# Editing a nanobody against an Archaeoglobus cytoplasmic protein

Target, a cytoplasmic protein from Archaeoglobus (possibly one domain of it): MGEKFAIFLFTDEEMCMVHAFLYVKELNEKGIEAKLILEGKATAVPKLYADGKGLVGKWYSVAKENGWIDCTCKACSAVTGSLEAAEKEGLRICSDLNGHVSMEKYVSQGYRIIVL

Starting nanobody, numbered sequentially along the chain: QVQLVESGGGLVQAGGSLRLACIASGRSISNYPVAWFRQAPGKEREFVAAIYEDEDDTYYGESVKGRFTISRDNAKNTVYLQMNRLKPEDTAVYFCAAALGSPSYYNYEKHYNFWGQGTQVTVSS

A model of the two together, with the target as the first chain:
């Protein structure tokens, strides 16, 4: 019975984003399943950091390559102008809660929820 | 293991339509993402379309959006690519691929574990 985590990242504050990437990295590397969901202002990450530059871009690139990002929110991506960028990055877009990402979907699968 | 076989390729005039099928055997792929990629001579292989376990969870490359439709028939263990309004630039070998996980980056070839042999699509002007 392994614990597993779904990390919902809402903020675009750099230190918070970097830690979210580092936490999902640490957990997966230690054999604890964790996945990151881009929400709110963090849906801008595929738009602003696809080039892998800067501290956020570095850790985004690592999370992308390792498959630790589960999806990005459709409605929030529309608000941040990031839908085209998410599509260009090839990132799955979720909309199963009135255009947003369902949290219950993860809870029913046994994920513990972390919101940042 | 999963074996994937593409069918439905051929020669068609510009403006025409073709339907490709990706038929899986050995194991059900109903719960796994399936994607189509294509490669024209002298070009890098490019993402065409992907479908996840939910039949409405579909994604398309920019050059084919609005013209191609991906679908699945889980009873037949088959994924289809309907290609409409074909253009000469759609000429390529089309490959289907399946991922045993559920990768969030549907256009990343390295996340797909099984690949078909490819089927040629040629669009003449």
């Amino acid at each position: 019975m392994g614990e597993k985590f779904a990390i919902f990242l809402f903020t675009d504050e750099e230190m918070c984003m970097v830690h979210a990437f580092l936490y999902v990295k640490e957990l997966n590397e230690k054999g604890i399943e964790a996945k990151l969901i881009l929400e709110g202002k963090a849906t801008a990450v595929p738009k602003l950091y696809a080039d892998g530059k800067g501290l956020v871009g570095k850790w985004y690139s690592v999370a992308k390559e390792n498959g630790w990002i589960d999806c990005t929110c459709k409605a929030c991506s529309a608000v941040t102008g990031s839908l085209e960028a998410a599509e260009k990055e090839g990132l799955r877009i979720c909309s199963d809660l009135n255009g947003h990402v369902s949290m219950e979907k993860y809870v029913s699968q046994g994920y513990r929820i972390i919101v940042l | 293991q999963v074996q994937l076989v593409e069918s439905g390729g051929g020669l068609v005039q510009a403006g025409g339509s073709l339907r490709l099928a990706c038929i899986a055997s050995g194991r059900s792929i109903s719960n796994y993402p399936v994607a189509w990629f294509r490669q024209a001579p002298g070009k890098e292989r490019e993402f065409v379309a992907a479908i996840y376990e939910d039949e409405d969870d579909t994604y398309y490359g920019e050059s084919v959006k609005g013209r191609f439709t991906i679908s699945r028939d889980n009873a037949k263990n088959t994924v289809y690519l309907q290609m409409n309004r074909l253009k000469p630039e759609d000429t390529a070998v089309y490959f289907c691929a399946a991922a045993l996980g559920s990768p969030s980056y549907y256009n990343y070839e390295k996340h797909y574990n099984f690949w078909g042999q490819g089927t040629q699509v040629t669009v003449s002007s």

All structures and binding outcomes here were computed, and none was measured.

## Round 1: S104→R + Y108→W

The starting nanobody was the first template, the design against which edits were compared. It had no reliable pose on the target, so its CDR3 residues S104 and Y108 had no known partners. S104→R + Y108→W was expected to weaken binding. Enlarging both side chains left the pose unresolved, and the pair was dropped.

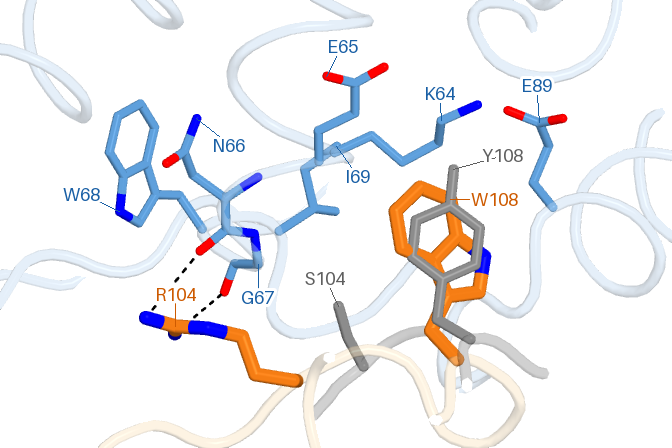
S104→R + Y108→W near target K64, E65, I69 and E89, with old side chains gray, new ones orange and target residues blue. Throughout, dashed lines are the polar contacts of just the one model drawn; the text goes by what most predictions agree on, which may be fewer bonds.

## Round 2: Y52→W + Y106→R

Two binder tyrosines without known contacts were replaced, Y52 in CDR2 and Y106 in CDR3. What Y52→W + Y106→R produced was weaker predicted binding. No dependable pose emerged to explain why, and the template stayed.

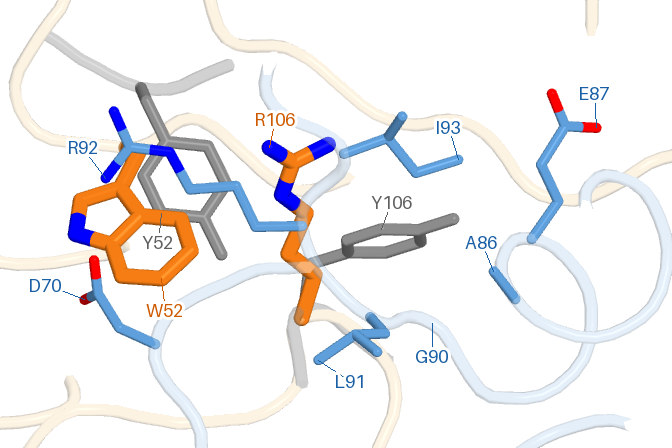
Y52→W + Y106→R near target G90, L91, R92 and I93.

## Round 3: Y59→E

Binder Y59, in CDR2 and also without an assigned partner, traded its ring for an acidic side chain. The Y59→E variant was predicted to bind less strongly. Its placement remained uncertain, so no particular contact could be blamed, and it was set aside.

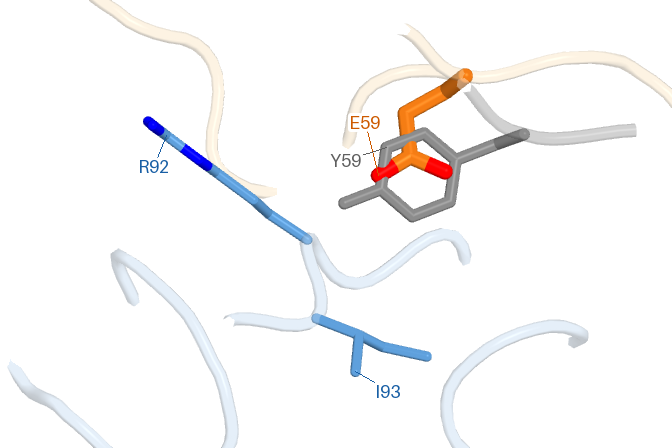
Y59→E near target R92 and I93.

## Round 4: Y105→S

In CDR3, binder Y105, whose contacts were unknown, was shortened to serine. Y105→S was expected to reduce binding and was not kept. Serine retains a hydroxyl but offers far less surface to bury, a plausible cost that could not be checked without a reliable pose.

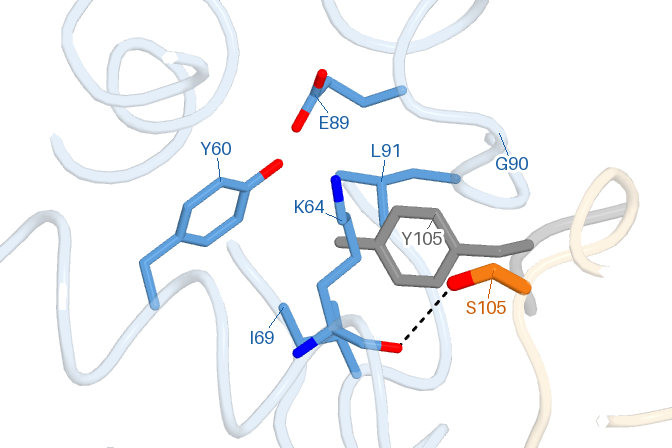
Y105→S near target Y60, K64, I69, E89 and L91.

## Round 5: Y59→R + Y108→E

Opposite charges replaced binder Y59 in CDR2 and Y108 in CDR3, neither of which had established contacts. The predicted result of Y59→R + Y108→E was weaker binding. The complex was still unresolved, and both tyrosines stayed.

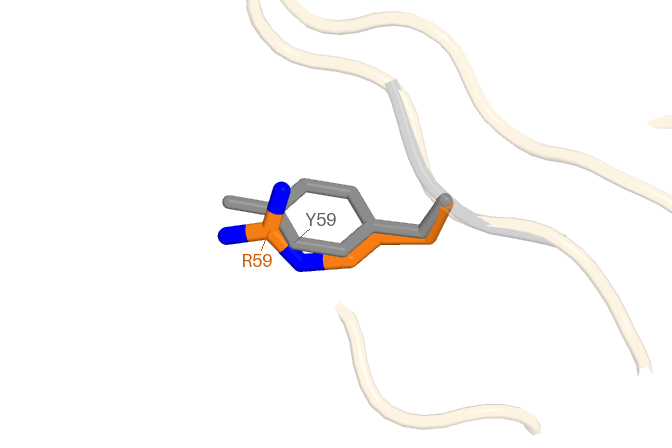
Y59→R, with the old binder laid onto the new pose and no target residue close enough to draw.

## Round 6: Y105→P + Y106→E

Two adjacent CDR3 tyrosines, with no partners yet assigned, became proline and glutamate. The Y105→P + Y106→E variant was computed to bind less well. Proline restricts the backbone and both edits removed a ring, but with no trustworthy pose the cause was unclear. The starting design remained the template.

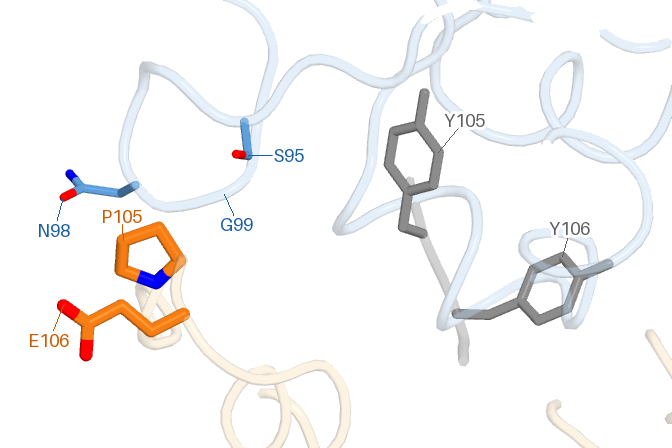
Y105→P + Y106→E near target S95, N98 and G99, with the old binder laid onto the new pose.

## Round 7: S104→G + H111→L

Binder S104 lost its side chain and H111 became a nonpolar leucine. Both lay in CDR3 and had no defined contacts. S104→G + H111→L was expected to improve binding greatly, and this variant became the template.

The nanobody now had a credible pose. G104 formed backbone-to-backbone hydrogen bonds with target I69 and R92, both in loops, while L111 rested against target N66 and G67. Glycine may have let the two backbones approach closely, and leucine may have covered its patch better than the more polar histidine. Because the edits came together, neither could take the credit alone.

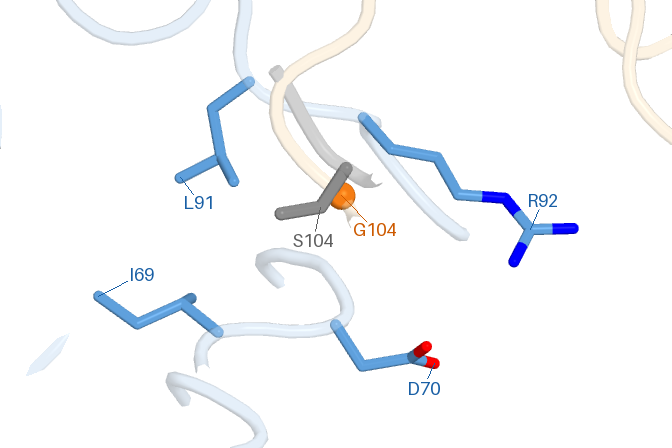
S104→G near target I69, D70, L91 and R92.

## Round 8: G104→Y + Y105→Q

Binder G104 held those two backbone bonds. Its neighbor Y105 hydrogen-bonded to target Y60 and lay against target Y60, K64, I69, E89 and L91. What G104→Y + Y105→Q produced, in the prediction, was much weaker binding.

The reliable pose disappeared, and the pair was discarded. A ring at 104 could have crowded the backbone pairing, while glutamine at 105 gave up a broad aromatic surface. Either might have been enough.

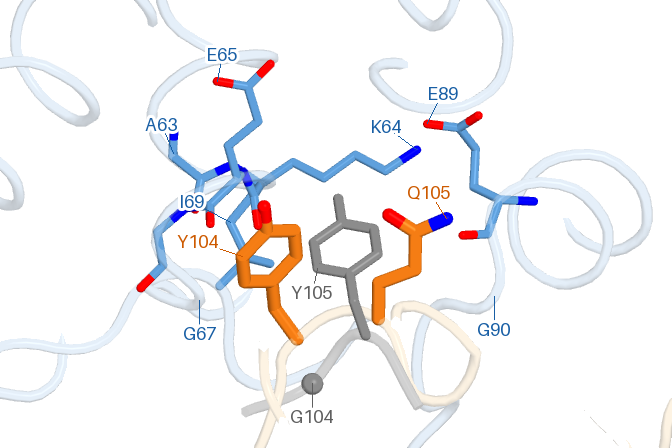
G104→Y + Y105→Q near target K64, G67, I69 and E89, with the variant laid onto the earlier design's pose.

## Round 9: Y32→D

Binder Y32, in CDR1, made no persistent contact with the target. The Y32→D variant was predicted to bind about as strongly as the template. Aspartate found no lasting partner either, which suggested that this position lay outside the interface. The template kept Y32.

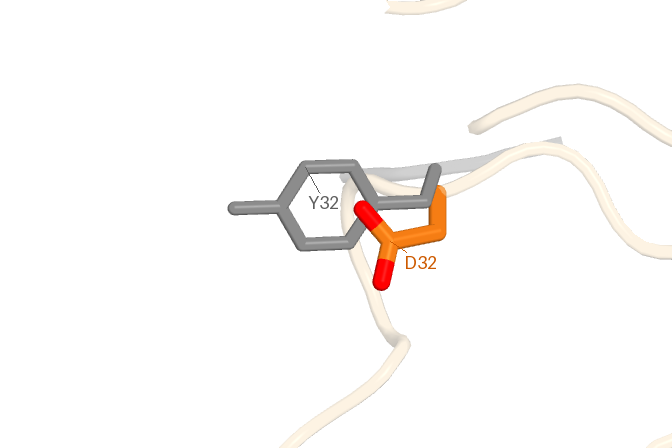
Y32→D, with no target residue close enough to draw.

## Round 10: Y59→W + Y106→G

Binder Y59 lay against target R92 and hydrogen-bonded to the backbone of target I93. Binder Y106 paired its backbone with target G90 and covered G90, L91 and R92. Y59→W + Y106→G was expected to weaken binding sharply.

W59 had no stable contact, and G106 only grazed target G90. The pose shifted: binder G104 lost both backbone bonds and P103 left target G67, while binder S102 picked up hydrogen bonds to target G67 and D70. Those gains evidently did not make up for the loosened hold around target R92, and the template was unchanged.

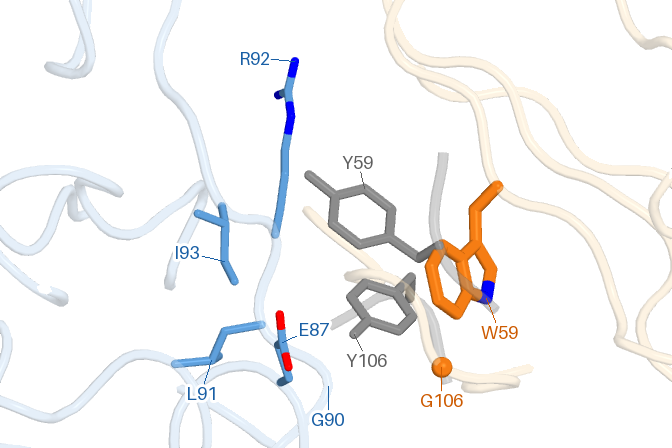
Y59→W + Y106→G near target G90, L91, R92 and I93.

## Round 11: Y52→W

The ring of binder Y52, in CDR2, sat against target R92. Y52→W on its own gave weaker predicted binding and was not adopted.

Tryptophan still touched R92, but other contacts suffered. Binder E53 lost its salt bridge to R92, Y59 lost its bond to target I93, and Y105 no longer packed against target Y60. The larger ring probably disturbed a closely fitted group of side chains.

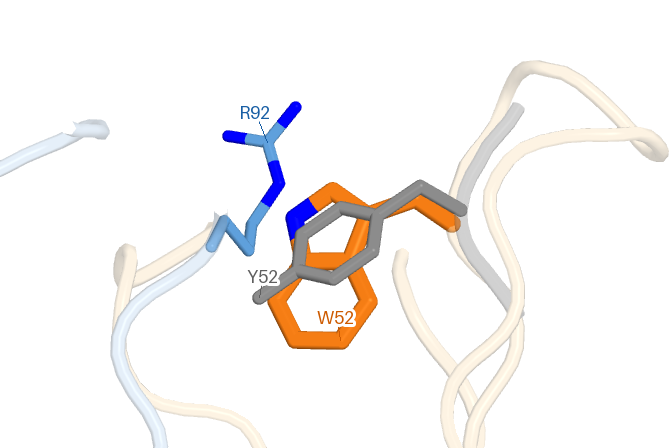
Y52→W beside target R92.

## Round 12: Y106→D + L111→T

Binder Y106 covered target G90 to R92 and bonded to the G90 backbone, while L111 rested on target N66 and G67. The Y106→D + L111→T variant was modelled as binding far less strongly.

It could not be placed with confidence and was dropped. Both replacements were smaller and more polar, so lost packing at two separate patches was a likely cause, though the share of each was unknown.

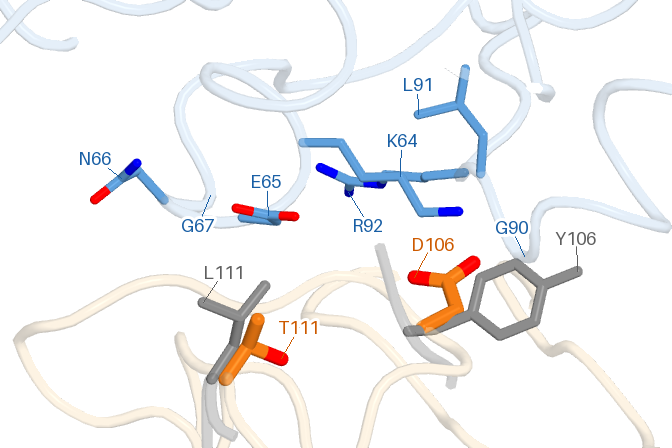
Y106→D + L111→T near target N66, G67, G90 and R92, with the variant laid onto the earlier design's pose.

## Round 13: Y59→R

In the template, binder Y59 both packed against target R92 and bonded to the I93 backbone. Y59→R was expected to weaken binding greatly.

Arginine kept a bond to I93 but lost the packing. Binder S102 gained a hydrogen bond to target R92, while P103 and L111 lost contact with target G67 and N66, respectively. The hydrogen bond alone was apparently not enough without the ring, and a positive charge beside R92 may have added to the cost. Y59 stayed.

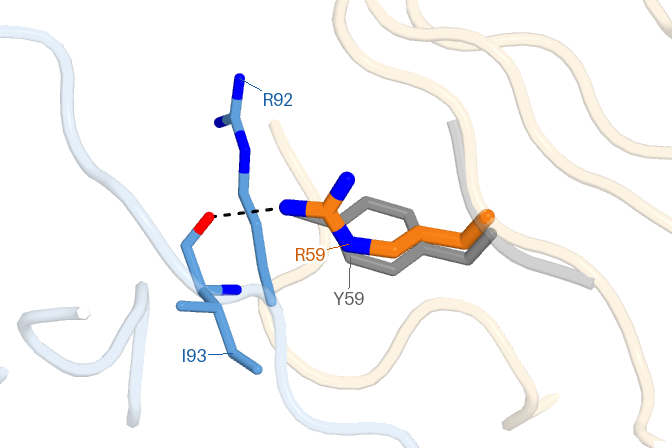
Y59→R near target R92 and I93.

## Round 14: Y59→F + Y106→W

Both binder positions stayed aromatic in this round. Y59 had touched target R92 and I93, and Y106 had covered target G90 to R92. What Y59→F + Y106→W produced was a drop in predicted binding, so the template stood.

F59, lacking a hydroxyl, made no bond to I93 and only brushed R92. W106 kept the backbone pairing with G90 and added another bond to it, but no longer touched L91. Also lost were binder E53's salt bridge, P103's contact with target G67 and G104's bond to target I69. Either edit could have been responsible, but the result fitted the idea that position 59 needed both ring and hydroxyl.

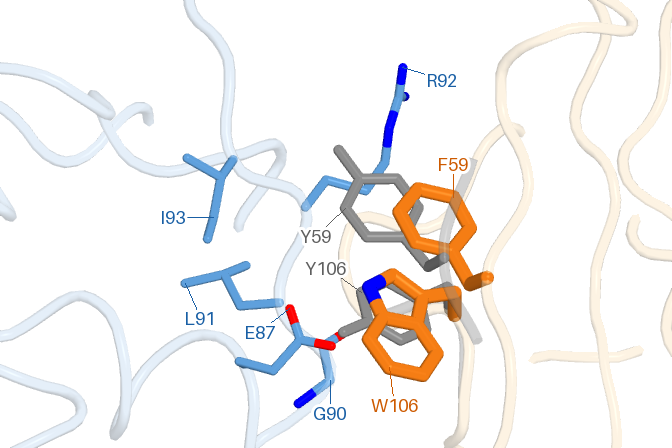
Y59→F + Y106→W near target G90, L91, R92 and I93.

## Round 15: Y108→Q

Binder Y108, in CDR3, leaned against E65 on a target helix. The Y108→Q variant was predicted to bind more strongly, and it became the template.

Q108 hydrogen-bonded to the backbone of target K64, although binder P103 lost contact with target G67. A slimmer side chain may have fitted against this helix more comfortably than the ring did.

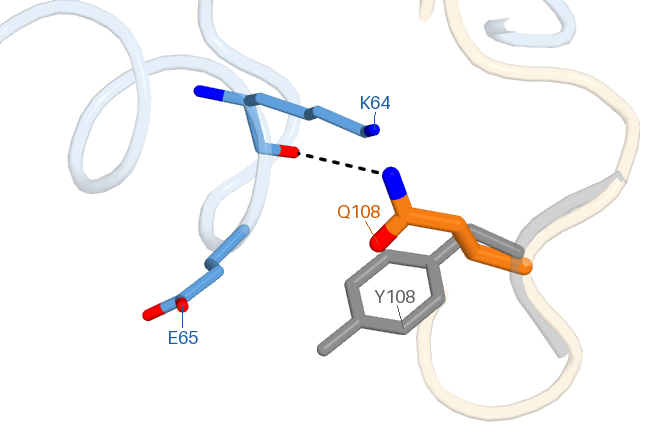
Y108→Q near target K64 and E65.

## Round 16: Y105→F + Q108→I

Binder Y105 hydrogen-bonded to target Y60 and packed against K64, I69, E89 and L91, while Q108 bonded to the target K64 backbone. Y105→F + Q108→I was expected to improve binding, and both edits were carried forward.

F105 gave up the hydrogen bond but packed against all five of those target residues, and I108 lay against K64. Binder P103 regained target G67, while N107 lost its packing on target G90. Nonpolar side chains plausibly suited a surface built from a tyrosine ring, isoleucine, leucine and the hydrocarbon stems of lysine and glutamate. The two hydrogen bonds seemed dispensable, though neither edit was tested alone.

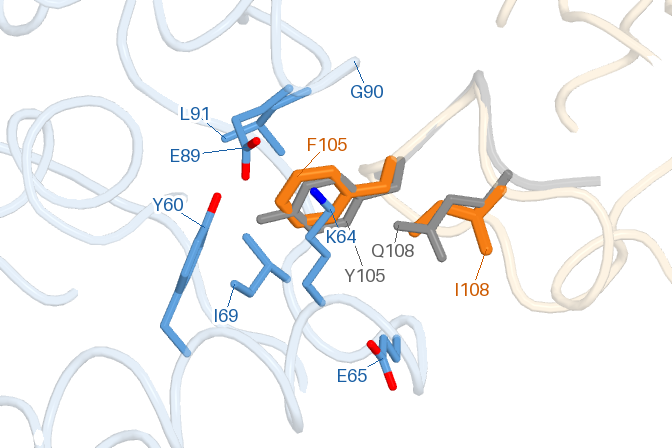
Y105→F + Q108→I near target Y60, K64, I69, E89 and L91.

## Round 17: D57→Y + G104→L

Binder D57, in CDR2, formed a salt bridge with target R92, and G104 bonded to the backbones of target I69 and R92. The modelled effect of D57→Y + G104→L was much weaker binding.

No reliable pose survived, and the pair was rejected. One edit removed a charged partner of R92, and the other added bulk where the backbones met. The result echoed round 8, but again the edit at 104 had a companion that could have contributed.

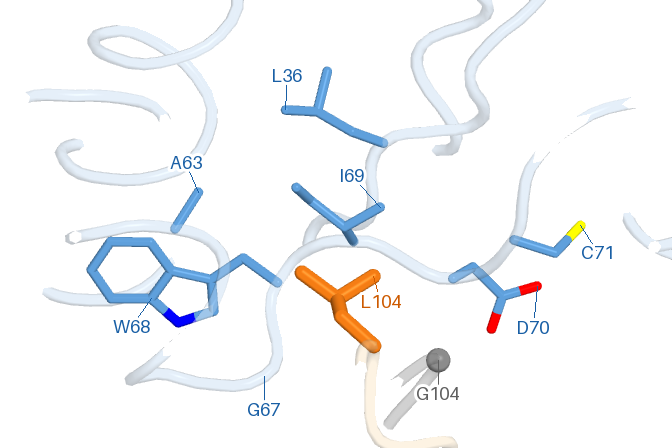
G104→L near target G67, W68, I69 and D70, with the variant laid onto the earlier design's pose.

## Round 18: Y52→K + F105→L

Binder Y52 lay against target R92, and F105 contacted target Y60, K64, I69, E89 and L91. The Y52→K + F105→L variant was predicted to bind far less strongly.

It too lacked a dependable pose and was not kept. Lysine may have been repelled by R92, and leucine, although nonpolar, may have been too small to span the surface that phenylalanine covered.

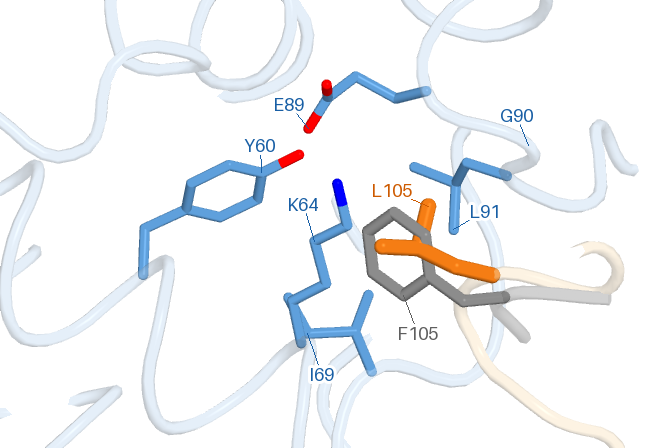
F105→L near target Y60, K64, I69, E89 and L91, with the variant laid onto the earlier design's pose.

## The best design

The round 16 template was the best overall, differing from the start by S104→G + Y105→F + Y108→I + H111→L. It had a confidently modelled interface and was predicted to bind far more strongly than the starting nanobody.

Its sequence: QVQLVESGGGLVQAGGSLRLACIASGRSISNYPVAWFRQAPGKEREFVAAIYEDEDDTYYGESVKGRFTISRDNAKNTVYLQMNRLKPEDTAVYFCAAALGSPGFYNIEKLYNFWGQGTQVTVSS

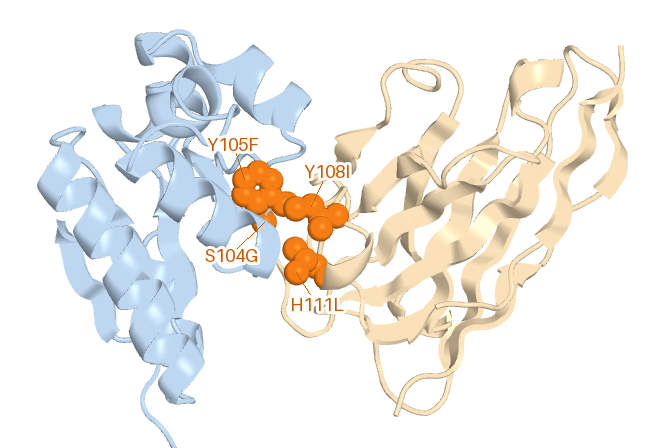
The whole final complex, with the target pale blue, the binder pale orange and side chains that differ from the start as orange spheres.

## What this target wants from a binder

The predictions favored surrounding target R92 with aromatic and acidic side chains. Binder Y52, Y59 and Y106 packed against it, and E53 and D57 supplied salt bridges. Y59 also bonded to the backbone of target I93, and no replacement matched tyrosine there.

In CDR3, they favored glycine at 104, pairing with the backbones of target I69 and R92, followed by a ring at 105 against target Y60, K64, I69, E89 and L91. Binder Y106 and N107 bonded to the backbones of target G90 and E89, respectively. Medium-sized nonpolar residues suited 108 and 111, beside target K64, N66 and G67, although glutamine at 108 also beat tyrosine. Binder P103 on target G67, binder K110 on target E65, and a salt bridge from the binder's framework K65 to target E87 completed the interface, but those binder positions were never varied.

The predictions argued against tryptophan at binder position 52 and arginine at 59. With less certainty, since the evidence came mostly from paired edits, they also argued against bulk at 104, losing the ring at 105 or 106, and placing further positive charge beside target R92.